# Shaping a minibinder for a PTS EIIA domain

The target is a PTS EIIA type-4 domain-containing protein from Atopobiaceae.

Target sequence: MMKLLLVSHGDLAAGMASVLSNFFGMREVSSACVSIERGAQGLAEDVSAFFDACGDEQVVICSDLMGGSANQTVMPWLERENTVLVAGMNLPLLLQLAMVTGDVTLDEVRGMVEEARQGVVVMNDLTFEMGDDDE

Starting binder, the first baseline: MSMKERLERVFRRLIRRHRPSRRTAYILFGLAFTAYILRGNIEAFAHYVDTELRTSRLSPRTRRLVRELAEALIEAIRQ

Computed backbone of the complex, before any changes:
Amino acid sequence: MMKLLLVSHGDLAAGMASVLSNFFGMREVSSACVSIERGAQGLAEDVSAFFDACGDEQVVICSDLMGGSANQTVMPWLERENTVLVAGMNLPLLLQLAMVTGDVTLDEVRGMVEEARQGVVVMNDLTFEMGDDDE
Amino acid sequence: MSMKERLERVFRRLIRRHRPSRRTAYILFGLAFTAYILRGNIEAFAHYVDTELRTSRLSPRTRRLVRELAEALIEAIRQ
């Protein structure tokens, strides 16, 4: 069964994991971060411990900023079989991944990313067939 | 018709019928998007709707529209 690991600068990943469980009733998702105190080395140690517990299960890693220290720290794990890394996570992406009960293919992850991008919207651009708007 | 198109149709029908304010329409649009994202887990979607209704400061009319749309979206997902 696929395991989901969230990594970020600071508390971002833990906050997203908290929303998944508390607001959506999903099982707790693993998270780790680059903290000011422990830096990227602390994240590397936590991620190594996470993978030590996984065996050969598929892992999808989601990071914040592409190329930032959290993303950089987990990039070497792309050499592991059955490991996928996605940068630029948002809640629509994580909701799709967190409800998976088996494994995912790269094509399925690519589809989830495409749907997740649609969740980043300049709300000012939305127009509908409205009744009583000032417009 | 794809699932995305079916949920979009449910949303648009409700908007045309009720003609909500712009602010309410934004809320309902987001609800339909969230239902689509969670189409594989209706329980998670229902949990989200319950939690949002308990924690939000919505008018009674907007609450009724949220409930109505959520029920219609769930029904469409089940078909």

None of these binders has been made or assayed, so all structures and outcomes are computed predictions.

## Helix 2 and its neighbours

Binder K4, in helix 1, forms a salt bridge with target E115. Where helix 2 begins, binder S21 grazes target D133, and R22 grazes target L126 and M130. What happens with K4L, S21I and R22Y?

Result: The variant scores far below the baseline and is dropped. It has no reliable bound structure, but losing two positive charges may hurt against an acidic target.

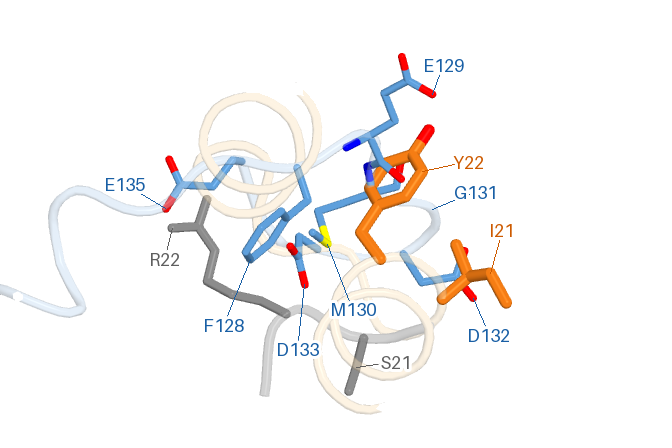
R22Y and S21I, overlaid on the earlier pose near target F128 to D133, with old side chains gray, new ones orange and target residues blue. In every panel, a dashed line is a polar contact in that particular model; the text goes by what most predictions agree on, which may be fewer bonds.

In helix 2, binder F29 rests on target L126 and F128, and L38 on target F24 and L95. How do F29I and L38W fare?

Result: This is a much poorer predicted binder, with no trustworthy placement, so the baseline stays. Isoleucine may cover too little surface, or tryptophan may crowd its site.

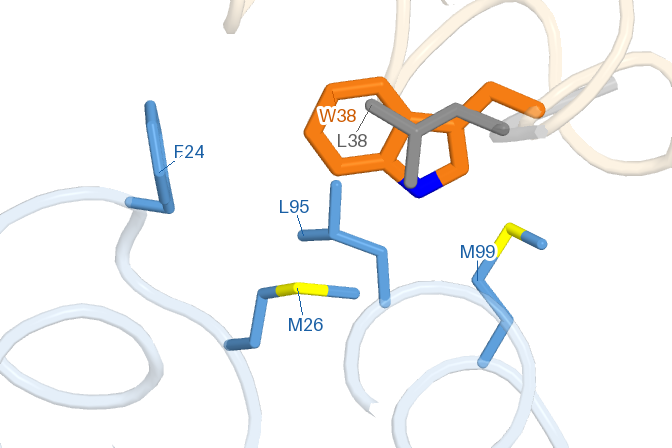
L38W beside target F24, M26, L95 and M99.

Binder Y26 lies against target M123, L126 and F128, while T55, in helix 3, brushes target F23. What do Y26L and T55V do?

Result: The modelled interaction gets stronger, and both mutations enter the baseline. Each new residue keeps the same partners. Both changes remove a hydroxyl group, which may suit these nonpolar surfaces.

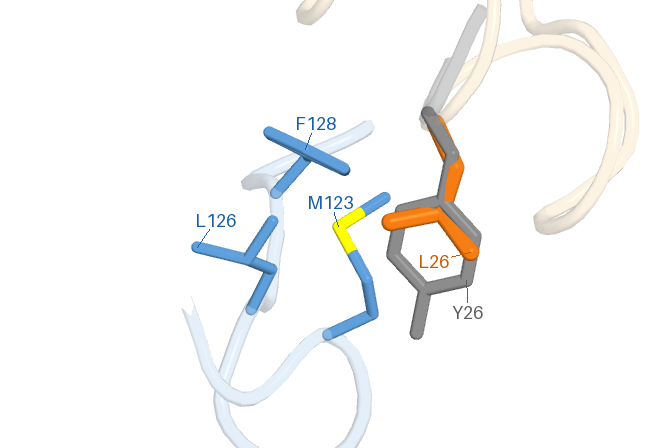
Y26L with target M123, L126 and F128.

## The middle of the interface

Binder F33 contacts target P92, Q118 and G119, I37 meets target P92, L95 and Q96, and T51 sits on target F23. What follows from F33Y, I37W and T51M?

Result: The predicted effect is positive, and all three are kept. Binder W37 retains isoleucine's partners, reaches target G119 and makes a backbone hydrogen bond with target Q96. Y33 only skims target Q118, and M51 stays on target F23. Nearby, binder T34, L38 and R39 pick up target F24, M99 and Q96 respectively, although I15 leaves target M130 and Y36 loses its hydrogen bond to target E115. The broad tryptophan ring may fill this site better, but no mutation can be credited alone.

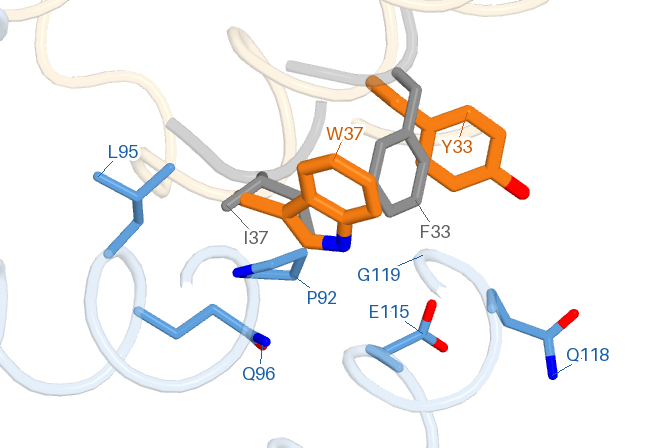
I37W and F33Y among target P92, L95, Q96, Q118 and G119.

Binder L26 touches target M123, L126 and F128, and L38 now touches target F24, L95 and M99. How do L26V and L38I compare?

Result: The modelled interaction gets weaker, so both leucines stay. I38 keeps its partners, but V26 holds only target F128. Binder W37 loses target L95 and its backbone bond, and R39 leaves target Q96. Valine may be too short, and isoleucine's branching may disturb its neighbours.

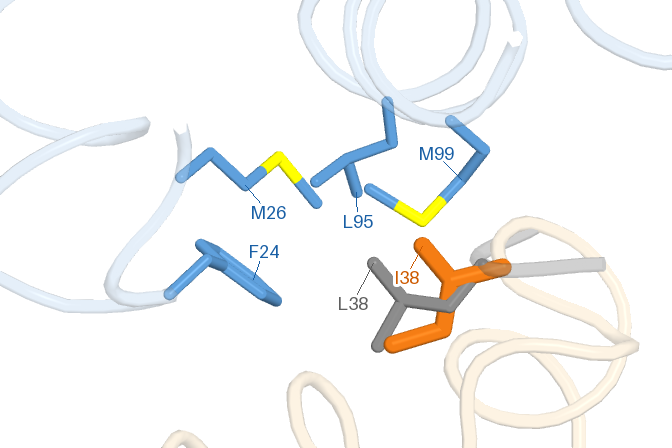
L38I with target F24, M26, L95 and M99.

Binder R22 now hydrogen-bonds to the backbone of target M123 and L126, while W37 spans target P92, L95, Q96 and G119. What comes of R22D and W37Y?

Result: The predicted effect is strongly negative, and neither is kept. No dependable complex emerges. Aspartate cannot donate arginine's hydrogen bonds and tyrosine is smaller than tryptophan, so either could be responsible.

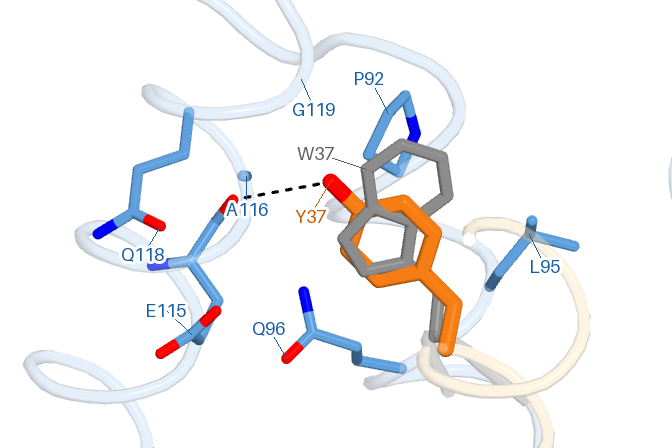
W37Y among target P92, L95, Q96 and G119.

## The target's tail and the F24 patch

Binder F29 covers target L126 and F128, whereas loop residue S59 has no steady partner. Where do F29T and S59K leave the design?

Result: It scores below the baseline and is set aside. T29 scarcely reaches target F128, while K59 contacts target E135 and bonds to its backbone. The lost aromatic packing probably outweighs that gain.

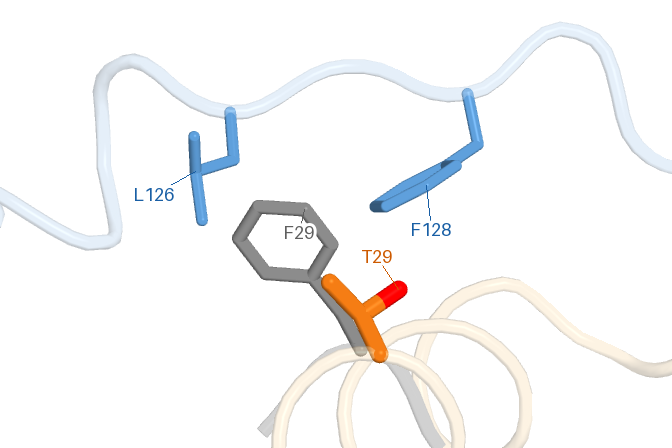
F29T beside target L126 and F128.

Binder R22 bonds to target M123 and L126, L26 lies on those two and target F128, and A44, in helix 3, meets target M99. What about R22D, L26I and A44L?

Result: The modelled interaction gets much weaker, leaving no credible pose, and the baseline stands. Both variants with R22D have fared badly, which casts suspicion on aspartate near the target's acidic tail without isolating it.

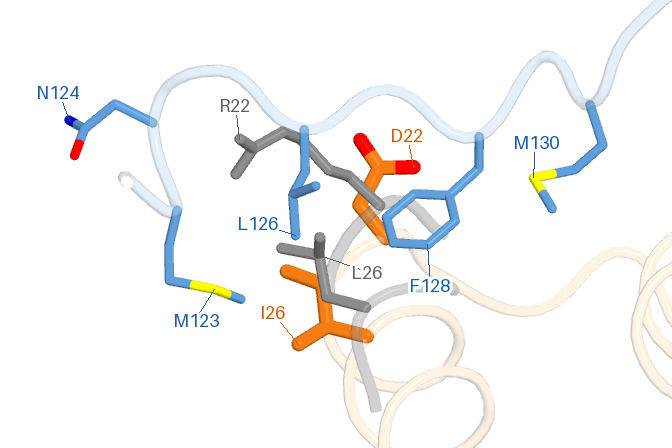
L26I and R22D near target M123, L126, F128 and M130.

Binder R39, in a loop, contacts target Q96 and M99, Y48 in helix 3 rests on target F24, and R61 in helix 4 has no lasting contact. How do R39N, Y48M and R61H perform?

Result: The variant is a poorer predicted binder and is discarded. M48 still meets target F24, and R22 gains a bond to the backbone of target N124, but N39 merely grazes target M99. Arginine's reach or tyrosine's ring may be missed.

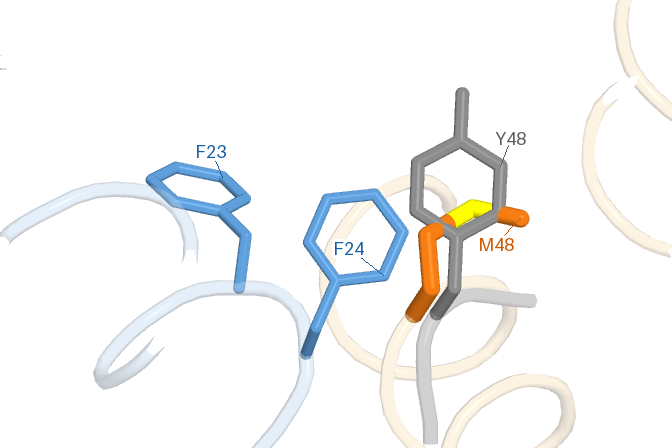
Y48M beside target F23 and F24.

Binder A25 and Y36, both in helix 2, touch target F128 and E115 respectively, and A44 touches target M99. What is the effect of A25L, Y36V and A44P?

Result: The predicted effect is negative, so the baseline holds. L25 and P44 keep their partners, but V36 hardly reaches target E115, and binder F11 loses target F128. The larger leucine may push F11 away from that ring.

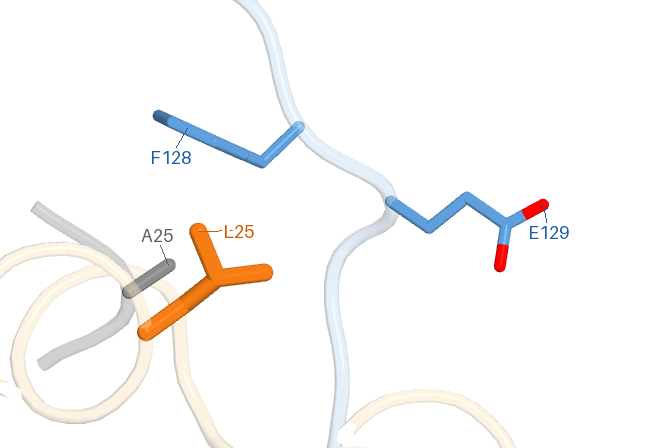
A25L next to target F128 and E129.

Binder R22 and L26 engage the target stretch from M123 to F128, and L38 sits among target F24, L95 and M99. What do R22K, L26E and L38E bring?

Result: This variant falls far below the baseline and is dropped. K22 lacks arginine's backbone bonds, E26 only brushes target M123 and F128, and E38 loses target M99. The W37 backbone bond and R39 contact with target Q96 also go, although K4 gains a bond to target Q118. Placing charges on two hydrophobic patches is probably costly.

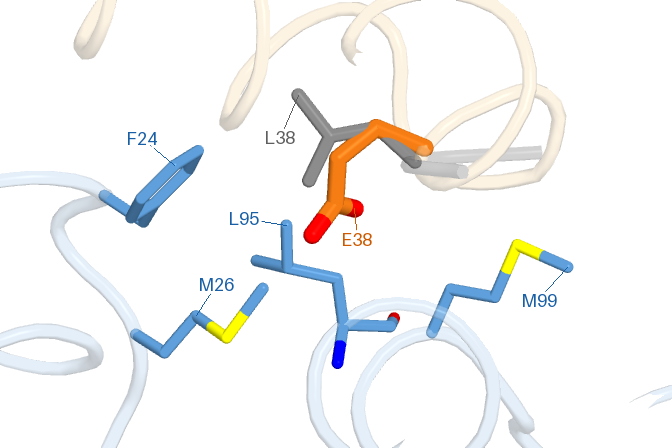
L38E among target F24, M26, L95 and M99.

## The rim of the interface

Neither binder T24, in helix 2, nor loop residue L58 steadily touches the target. What happens with T24E and L58F?

Result: The modelled interaction gets weaker, and neither is adopted. The new residues also lack steady partners, and binder I15 regains target M130, so the contacts do not explain the decline.

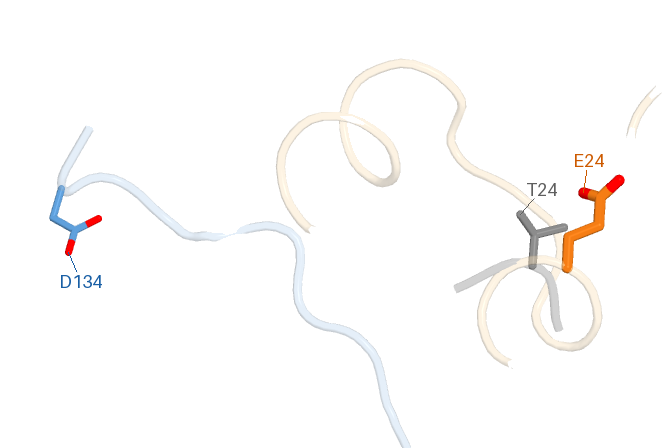
T24E with target D134.

In the binder's loops, S21 now skims target M130, and S59 has no regular partner. How do S21Y and S59K fare?

Result: The variant scores about level with the baseline, which is retained. Binder R22 adds a bond to the backbone of target N124, but neither new side chain settles on the target, probably explaining the lack of change.

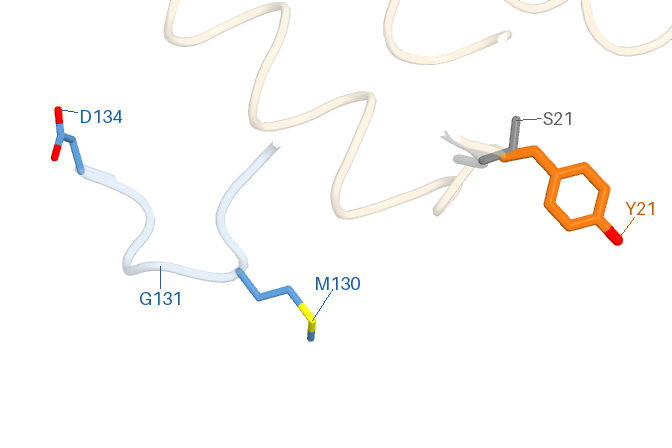
S21Y near target M130, G131 and D134.

## Around target E115 and M99

Binder Y36 leans on target E115, and loop residue N41 on target M99. What do Y36M and N41E do?

Result: The predicted effect is roughly neutral, and the baseline stays. M36 leaves target E115, while E41 keeps target M99. Binder W37 gains a hydrogen bond to the backbone of target E115, perhaps offsetting the loss.

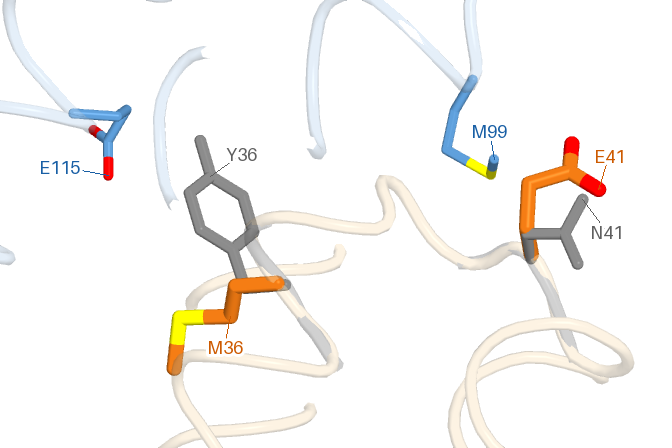
N41E and Y36M with target M99 and E115.

With binder Y36 on target E115 and A44 on target M99, what follows from Y36F and A44P?

Result: This is a better predicted binder and becomes the baseline. Both contacts persist, so they offer no clear explanation. Phenylalanine preserves the ring, and proline may steady the start of helix 3. The earlier decline with A44P may therefore have come from A25L or Y36V.

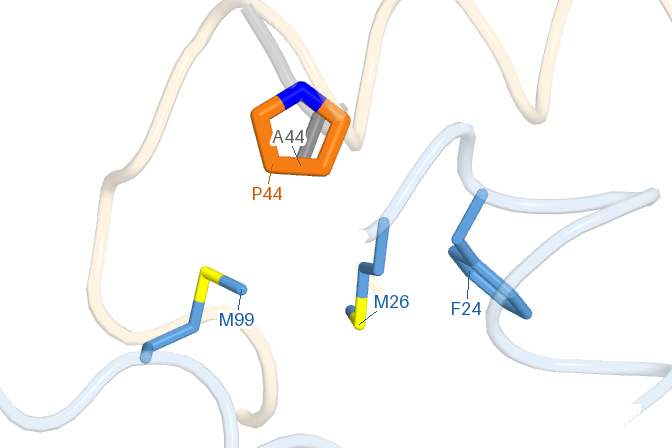
A44P beside target F24, M26 and M99.

Binder K4 forms its salt bridge with target E115 and a hydrogen bond with target Q118. L38 contacts target F24, L95 and M99, and M51 contacts target F23. How do K4Q, L38I and M51L compare?

Result: The modelled interaction gets much weaker, and none is kept. I38 and L51 retain their partners, and R39 gains a bond to target Q96, but Q4 only grazes target E115. The lost salt bridge is a likely contributor, although L38I also featured in an earlier decline.

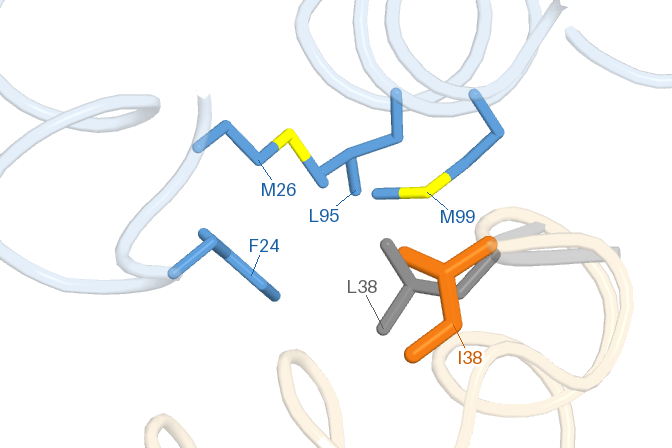
L38I among target F24, M26, L95 and M99.

Binder W37 covers target P92, L95, Q96 and G119, and L38 meets target F24, L95 and M99. H47, in helix 3, lies along target F23 to G25 and bonds to the backbone of target N22. What comes of W37I, L38A and H47N?

Result: The variant scores below the baseline and is set aside. I37 loses target G119 and the backbone bond, A38 makes only glancing contacts, N47 holds just target F24, and R39 leaves target M99. Binder Y33 gains target P92 and bonds to the backbone of target E115 and G119, apparently too little to compensate for three smaller side chains.

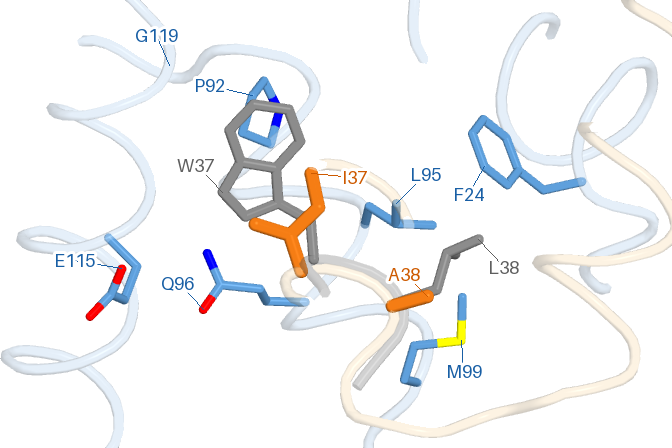
W37I and L38A with target F24, P92, L95, Q96, M99 and G119.

## What this target wants

The best design carries Y26L, F33Y, Y36F, I37W, A44P, T51M and T55V, and is a far better predicted binder than the start.

Final sequence: MSMKERLERVFRRLIRRHRPSRRTALILFGLAYTAFWLRGNIEPFAHYVDMELRVSRLSPRTRRLVRELAEALIEAIRQ

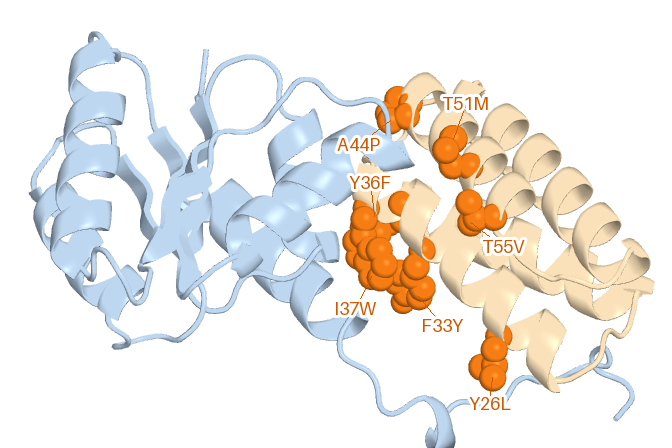
The final complex, with the target pale blue, the binder pale orange and the mutated side chains as orange spheres.

The predictions favor a hydrophobic face on binder helix 2: small A25, L26 and aromatic F29 around target F128, broad W37 against target P92, L95 and Q96, and L38 among target F24, L95 and M99. From helix 3, binder H47, Y48 and M51 cover target F23 and F24, while F36 and P44 are favored as a pair. Positively charged binder residues complete the interface, with K4 at target E115, R22 at the backbone of target M123 and L126, and R39 along target Q96 and M99.

The predictions disfavor removing those charges, placing acids at binder positions 22, 26 or 38, shrinking F29 or W37, and replacing L38, even with its isomer. Because every variant combines mutations, each single-position preference remains an inference.